The target is a bacterial DUF2442 domain-containing protein. Its site spans helices, loops and short stretches of strand, and combines acidic, basic and hydrophobic side chains. The binder is an antibody Fv, numbered sequentially along each chain. All structures and outcomes here are computed, not measured.

Target sequence: MPKPIAVKPLADFRIWLRYDDGVEGEVDLSDLVGRGVFQAWDDSDVFAAVRLGSHGAVEWGSEIDLCPDALYLRLTGKAPEDLFPTLKSIPADA

Starting design: VH: QVQLVQSGAEVKKPGASVKVSCKASGYTFTSYYINWVRQAPRQGLEWMGMILPKNGKTRYAQKFKDRVTMTRDTSTSTVYMELSSLRSEDTAVYYCARRLSFGRGLLGFDYWGQGTLVTVSS VL: DIVMTQTPLSLSVTPGQPASISCRSSESLDDEFIKGGLYWYLHKPGQPPQLLIYLVSNRASGVPDRFSGSGSGTDFTLKISRVEAEDVGVYYCMQDFDQPLTFGGGTKVEIK

Predicted structure:
């Protein structure tokens, strides 16, 4: 599975990511703002402190993290079955 | 010792405004949201909104957005909630409550003020 | 807004007996990034509310271990293994999965 190797904070609750397969770009996280633990992003210093953790998670401090595979799917627009072939489901026929 | 001490009870007429204060002590004022929750007679708890004292950022429940203003004074460690255009249905006990502003917000509202009764009557 | 529905509306419990309170949300409180934004509070008359449980199942500081929370998705439960006189009051669940933060309607617990 591709792993993130770089992250930067951007304006408007976006982050820039680069993965070890060469995929890179911006991910919009604004749908999380004000929800659950992500209320912490109302402090712009917190959002700006995004970093990669020791196990490849995308983190804001020690208590906020996002799954790198979920971020890759957002970044690429791919479905889970495109990353995990064993997860493919048979489409219902019309 | 963490304390949130609110201003005293108020009696108001319809159409007036009320401003309730919440003075914090015993912790780092700028590290926690202050939330406002009210309880009308024989009713449950209703969240009104919150303010982050570090930068003054506010979020208001849509129901109150046009009538509520929350501010803070970091020099006195005090938050204010002002509710304008009062109606009889605004009669309630108003609470301030703190919430950790970093990490997950996992602790909920861990300390509450004593409550301020606001009575709106003609 | 997410509607939080508590049952029952009231409980009358013999001291030392268990109590169970249900909280249901109109939408799942779990998604790809947010899980278990569900909290329990106790409101005793003449006192401010107090936090009992955060994030579904974690007891707040100073809360006795006779209180426990469980659940996921739309269904959550608060249990009191042995109700004591000091546990009398109105219990509220709350969600922070989405704004506005919303509370359940409350469950009044009394001693028989």
């Amino acid at each position: 599975m591709p792993k993130p190797i770089a992250v930067k904070p951007l304006a408007d609750f976006r982050i820039w990511l680069r993965y070890d397969d060469g995929v890179e770009g911006e991910v919009d996280l604004s749908d999380l703002v004000g929800r659950g633990v992500f209320q912490a992003w109302d402090d712009s210093d917190v959002f700006a402190a995004v970093r990669l953790g020791s196990h490849g998670a995308v983190e804001w401090g020690s208590e906020i993290d996002l799954c790198p595979d979920a971020l890759y799917l957002r970044l690429t627009g791919k479905a889970p079955e495109d990353l995990f072939p064993t997860l493919k489901s048979i489409p219902a026929d019309a | 010792q963490v304390q949130l001490v609110q201003s005293g009870a108020e009696v108001k007429k319809p159409g007036a405004s009320v401003k309730v204060s919440c003075k914090a002590s015993g912790y780092t004022f700028t590290s926690y949201y202050i939330n406002w929750v009210r309880q009308a007679p024989r009713q449950g708890l209703e969240w009104m909104g919150m303010i982050l004292p570090k930068n003054g950022k506010t979020r208001y429940a849509q129901k109150f957005k046009d009538r509520v203003t929350m501010t803070r004074d970091t020099s006195t460690s005090t938050v204010y909630m002002e509710l304008s255009s009062l109606r009889s249905e605004d009669t309630a006990v108003y609470y301030c409550a703190r919430r950790l502003s970093f990490g997950r917000g996992l602790l909920g509202f861990d300390y509450w003020g004593q409550g301020t009764l606001v009575t709106v009557s003609s | 807004d997410i509607v939080m529905t508590q049952t029952p509306l009231s409980l009358s419990v013999t001291p030392g007996q268990p109590a169970s309170i249900s909280c249901r949300s109109s939408e799942s409180l779990d998604d790809e990034f947010i899980k278990g934004g569900l909290y329990w509070y106790l409101h005793k008359p003449g006192q401010p509310p107090q936090l009992l449980i955060y994030l579904v199942s974690n007891r707040a500081s100073g809360v006795p271990d006779r209180f426990s929370g469980s659940g996921s998705g739309t269904d959550f439960t608060l249990k009191i293994s042995r109700v004591e006189a000091e546990d009398v009051g109105v219990y509220y669940c709350m969600q922070d999965f989405d704004q506005p933060l919303t509370f359940g309607g409350g469950t009044k617990v009394e001693i028989k």

Binder residues carry the label VH or VL, and unlabelled residues belong to the target. At the start, CDR-H1 and CDR-H2 face Q39 and the acidic D42, D43 and D45. CDR-L1 and CDR-L3 surround R35, while VL F33 rests against L32, F38, L66 and A70. Each mutant is compared with the baseline, the best design so far.

The first mutant combines R to Y at VH position 104 with D to L at VL position 96, and ranks lower than the starting design. VH R104 only grazes E63, while VL D96 forms a backbone hydrogen bond with G36. The mutant cannot be placed reliably, so its contacts offer no explanation.

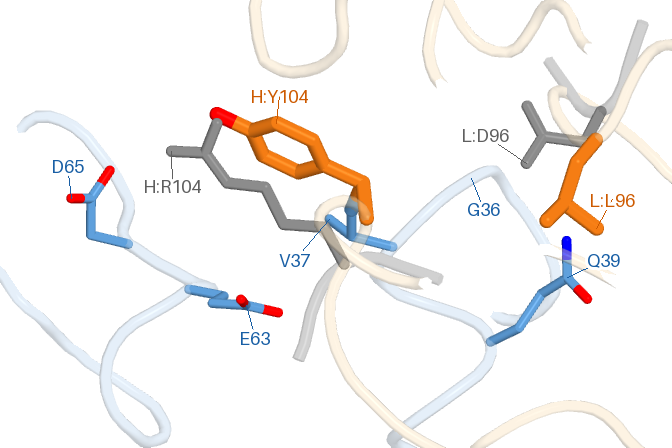
VH R to Y at 104 and VL D to L at 96, with old side chains gray, new ones orange, and target residues including G36, Q39 and E63 blue. Throughout, dashed lines are the polar contacts of just the one model drawn; a bond that most other predictions lack is treated as absent in the text.

Swapping R to H at VH position 59 leaves the rank essentially unchanged, and the baseline stays. The arginine lies against G34 and forms a salt bridge with D42. Histidine keeps touching D42 and hydrogen bonds to it, which may compensate for the lost ion pair.

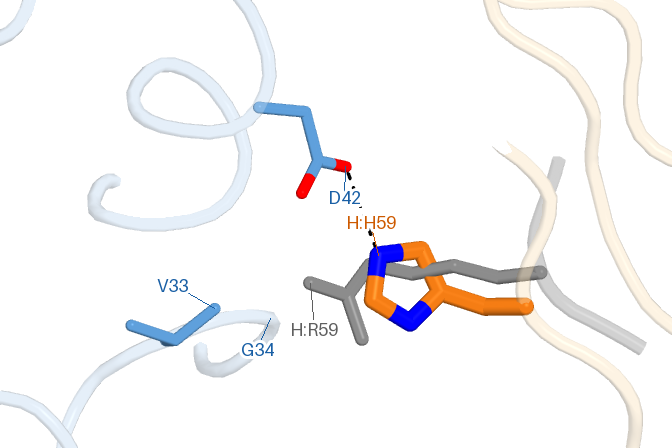
VH R to H at 59, beside V33, G34 and D42.

R to D at VH position 104 is computed to be favorable and enters the baseline. Where arginine scarcely reaches E63, the aspartate hydrogen bonds to it through its own backbone. That bond may outweigh both the closeness of like charges and the loss of VH Y33 packing against D42.

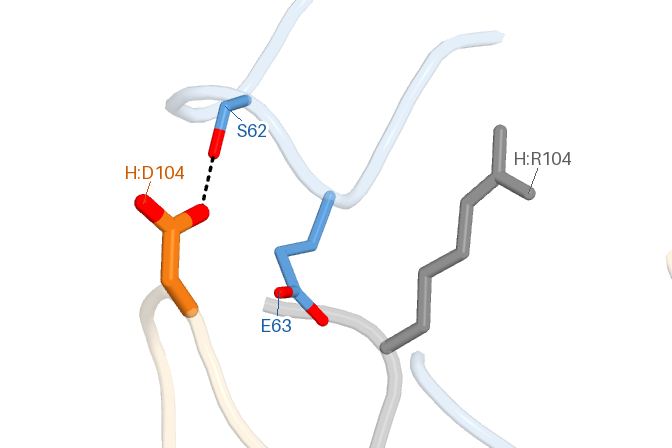
VH R to D at 104 near S62 and E63, with the old binder laid onto the new pose.

With N to R at VH position 55 and L to Y at VL position 101, the Fv is much less likely to bind, by the model. In the baseline, VH N55 hydrogen bonds to the D42 backbone and VL L101 brushes Q39. Both replacements are bulkier, but no dependable structure emerges to show whether either is crowded.

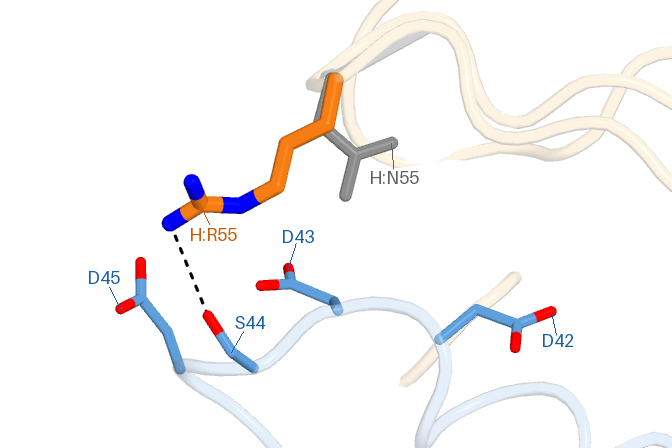
VH N to R at 55, beside D42, D43, S44 and D45.

F to S at VH position 102, together with F to L at VL position 33, is predicted to destabilize the complex. VH F102 covers A40, V46, W60, G61 and I64, whereas serine just reaches A40. The VL leucine retains L32 and L66 but gives up F38, A70, L71 and R74, and the neighboring CDR-L1 salt bridges to R35 and R74 disappear. Reduced hydrophobic burial at either patch is a plausible cause.

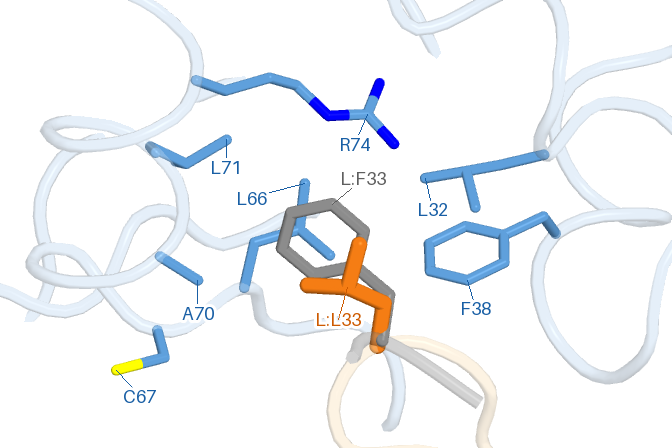
VL F to L at 33, among L32, F38, L66, A70, L71 and R74.

A mutant carrying Y to W at VH position 33 and E to A at VL position 32 ranks lower. Tryptophan lies against Q39 and D42 without the hydrogen bonds that tyrosine makes to them. Alanine cannot replace the salt bridge from VL E32 to R74. Either polar loss could be responsible.

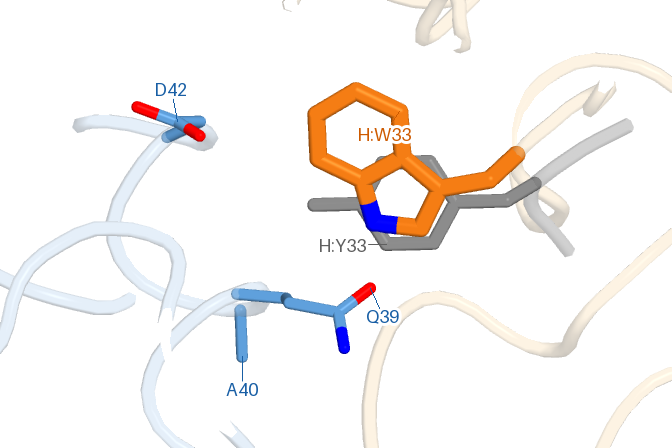
VH Y to W at 33, beside Q39, A40 and D42.

Changing D to T at VH position 104 is computed to be unfavorable. Threonine trades the backbone bond to E63 for contact with V46, W60 and G61, including a hydrogen bond to the W60 backbone. Meanwhile VH F102 loses A40, V46 and W60, suggesting that threonine displaces a more useful neighbor.

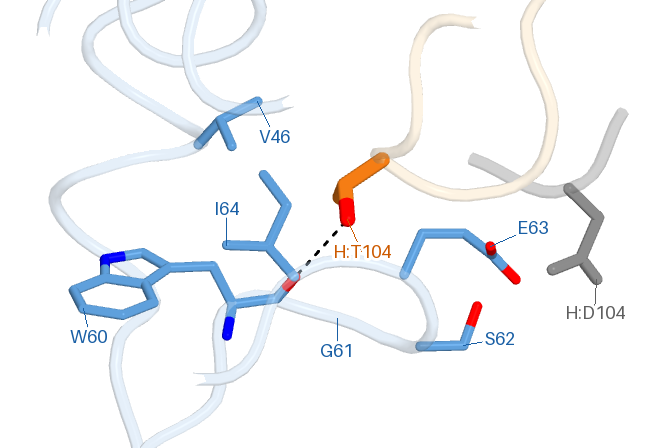
VH D to T at 104 near V46, W60, G61 and E63, with the old binder laid onto the new pose.

Pairing K to H at VH position 54 with S to F at VH position 101 makes binding less likely, by the model. Phenylalanine expands the serine's marginal contact with A40 into packing against A40, D43 and V46. Histidine, however, is mostly neutral and loses the lysine's salt bridges to D43 and D45. The added surface apparently does not repay the lost charge pairing.

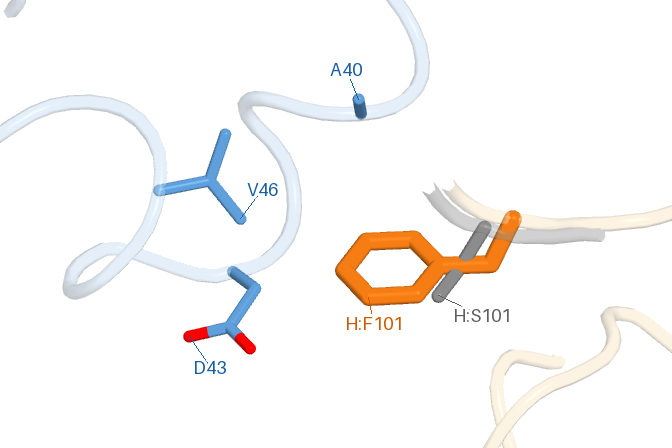
VH S to F at 101, beside A40, D43 and V46.

The single swap L to S at VH position 52 ranks far lower. Leucine sits against D42 and D43, and with serine the model finds no trustworthy arrangement of the complex. Nonpolar bulk seems to matter even beside acidic residues, perhaps because it supports the surrounding polar contacts of CDR-H2.

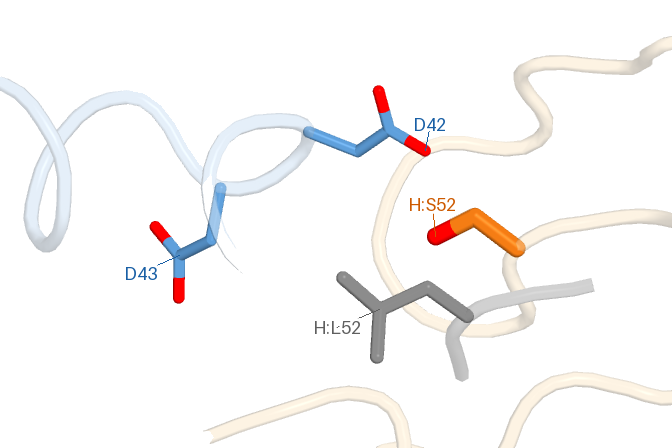
VH L to S at 52, beside D42 and D43.

E to L at VL position 32 is predicted to destabilize the complex. The glutamate's salt bridge with R74 gives way to leucine contacts with A70 and A92. These small nonpolar partners appear to be a poor exchange for a complementary charge.

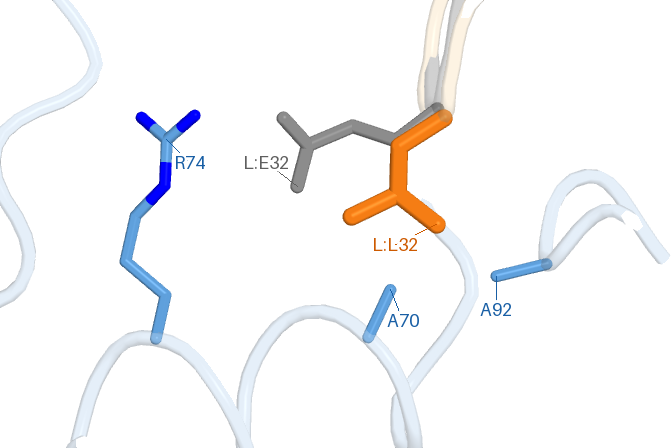
VL E to L at 32, near A70, R74 and A92.

Combining E to Y at VL position 32 with F to G at VL position 33 is computed to be strongly unfavorable. The swaps remove both the acid that pairs with R74 and the ring that fills the patch around L32, F38 and L66. Glycine may also loosen the loop, though the mutant's placement is too uncertain to tell.

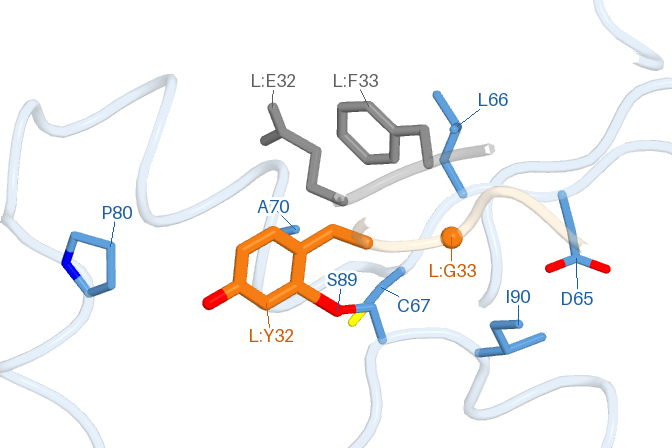
VL E to Y at 32 and F to G at 33, near D65, L66, C67 and A70.

The rank falls sharply with R to M at VH position 59 and D to Y at VL position 98. In the baseline, VH R59 pairs with D42 and VL D98 with R35. Neither replacement is charged, so lost salt bridges are a reasonable inference, but there is no reliable structure and the two effects are not separated.

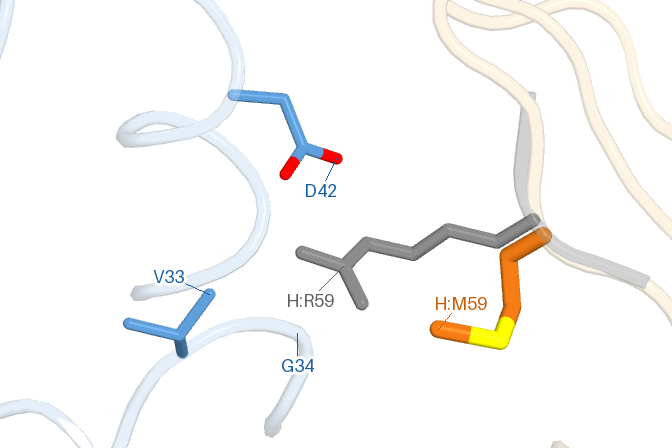
VH R to M at 59 near V33, G34 and D42, with the mutant laid onto the earlier design's pose.

K to Y at VH position 57 plus F to M at VH position 102 yields an Fv less likely to bind, by the model. Tyrosine contacts D42, as lysine does. Methionine keeps only V46 from the patch that phenylalanine covers, making it the likelier, though unproven, source of the decline.

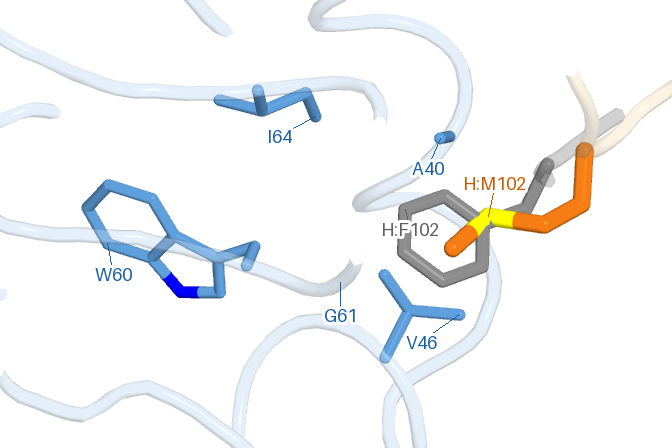
VH F to M at 102, among A40, V46, W60, G61 and I64.

The model predicts a large destabilization for K to D at VH position 57 with D to Y at VL position 31. The first swap puts an acid where lysine touches the acidic D42, and the second removes a salt bridge to R35. Both could spoil charge complementarity, although the new contacts cannot be assigned with confidence.

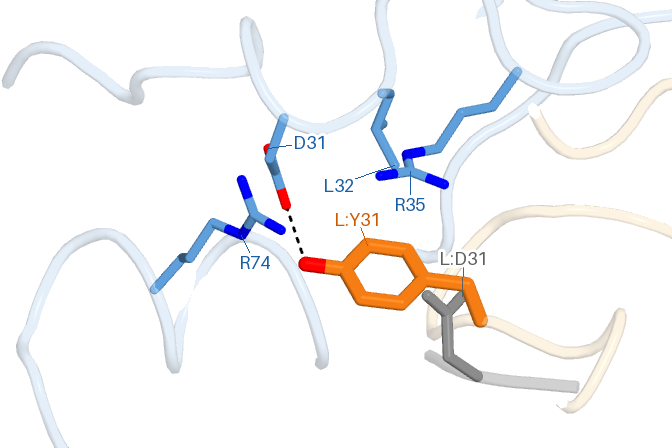
VL D to Y at 31, near the target's D31, L32, R35 and R74.

G to H at VH position 105 ranks about level with the baseline and is not kept. The glycine backbone hydrogen bonds to E63, which histidine only skims. VH Y33 regains its packing against D42, possibly offsetting that loss.

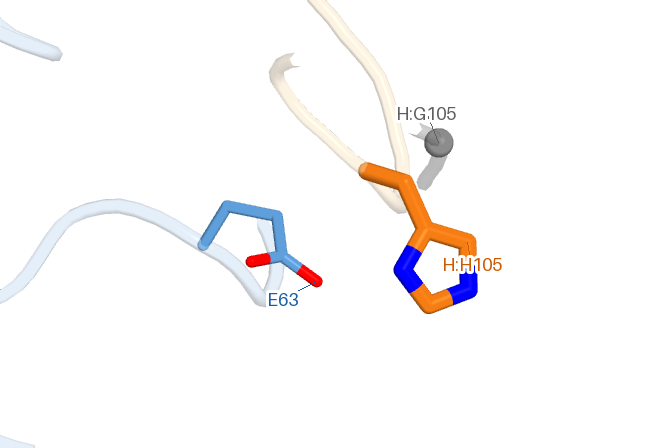
VH G to H at 105, beside E63.

Swapping L to I at VH position 52 is computed to be unfavorable. Isoleucine holds D42 but loses D43, and VH M50 leaves Q39, although VH K57 gains a salt bridge to D42. Taken with the serine mutant, this suggests that the position depends on leucine's shape as well as its hydrophobicity.

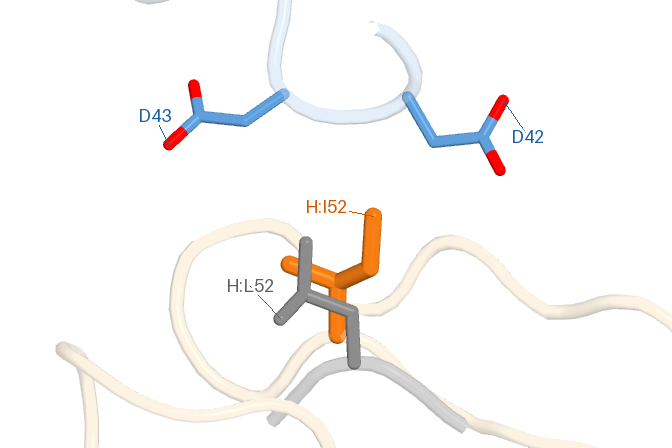
VH L to I at 52, beside D42 and D43.

A mutant with Y to S at VH position 33 and F to Y at VL position 97 ranks higher and becomes the baseline. Serine gives up the hydrogen bonds to Q39 and D42, and VH M50 loses Q39. VL Y97 preserves the phenylalanine's packing and backbone bond with R35 and adds a side-chain hydrogen bond to it. The new hydroxyl could explain the gain, but neither swap is tested alone.

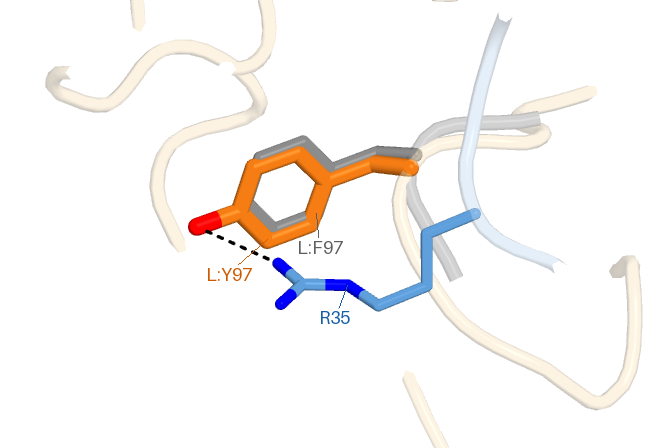
VL F to Y at 97, beside R35.

S to Q at VH position 33 and L to Y at VL position 101 are together predicted to stabilize the complex, and both are kept. Neither old side chain has a steady target contact. VH Q33 now hydrogen bonds to Q39 and D42, while VL Y101 lies against Q39 and bonds to it and to the G34 backbone, which VL Q99 releases. VH R59 and VH R99 also engage Q39, and VH D104 bonds to S62. The richer network around Q39 probably underlies the gain. The same VL tyrosine appears in the much lower-ranked mutant with VH R55, which casts suspicion on that arginine, though the backgrounds differ.

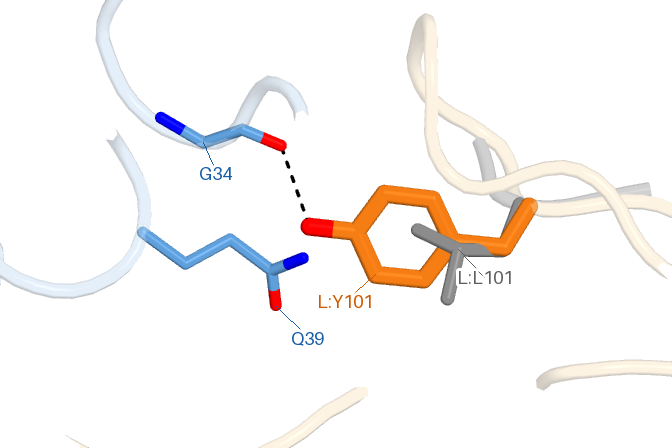
VL L to Y at 101, beside G34 and Q39.

This last mutant is the best design overall and ranks far higher than the start, with a confidently predicted interface. It carries Y to Q at position 33 and R to D at position 104 in VH, and F to Y at position 97 and L to Y at position 101 in VL.

Final design: VH: QVQLVQSGAEVKKPGASVKVSCKASGYTFTSYQINWVRQAPRQGLEWMGMILPKNGKTRYAQKFKDRVTMTRDTSTSTVYMELSSLRSEDTAVYYCARRLSFGDGLLGFDYWGQGTLVTVSS VL: DIVMTQTPLSLSVTPGQPASISCRSSESLDDEFIKGGLYWYLHKPGQPPQLLIYLVSNRASGVPDRFSGSGSGTDFTLKISRVEAEDVGVYYCMQDYDQPYTFGGGTKVEIK

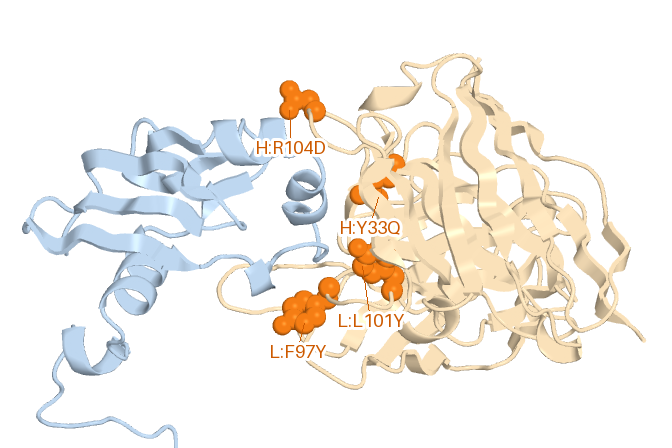
The whole final complex, with the target pale blue, the binder pale orange and side chains that differ from the start as orange spheres.

The predictions favor a binder with an aromatic ring on each hydrophobic patch: VH F102 against A40, V46, W60 and I64, and VL F33 against L32, F38, L66 and A70. Across from D42, D43 and D45, they favor leucine at VH 52 among basic or hydrogen-bonding side chains, namely VH K54, VH N55, VH K57 and VH R59, with histidine tolerated at the last. R35 is best met by the acids VL D31 and VL D98 along with VL Y97, and Q39 by polar side chains long enough to reach it, such as VH Q33 and VL Y101. Aspartate is preferred at VH 104 despite nearby E63. Glutamate is preferred to leucine at VL 32, although its salt bridge to R74 is not among the final contacts.

The predictions disfavor shrinking or reshaping VH L52 and crowding VH F102 off its patch. On the less direct evidence of paired swaps, they also disfavor replacing either phenylalanine with a nonaromatic residue, stripping the charged partners of R35 and the acidic stretch, and placing an acid opposite D42. Added nonpolar contact tends not to help when it costs an existing salt bridge or hydrogen bond.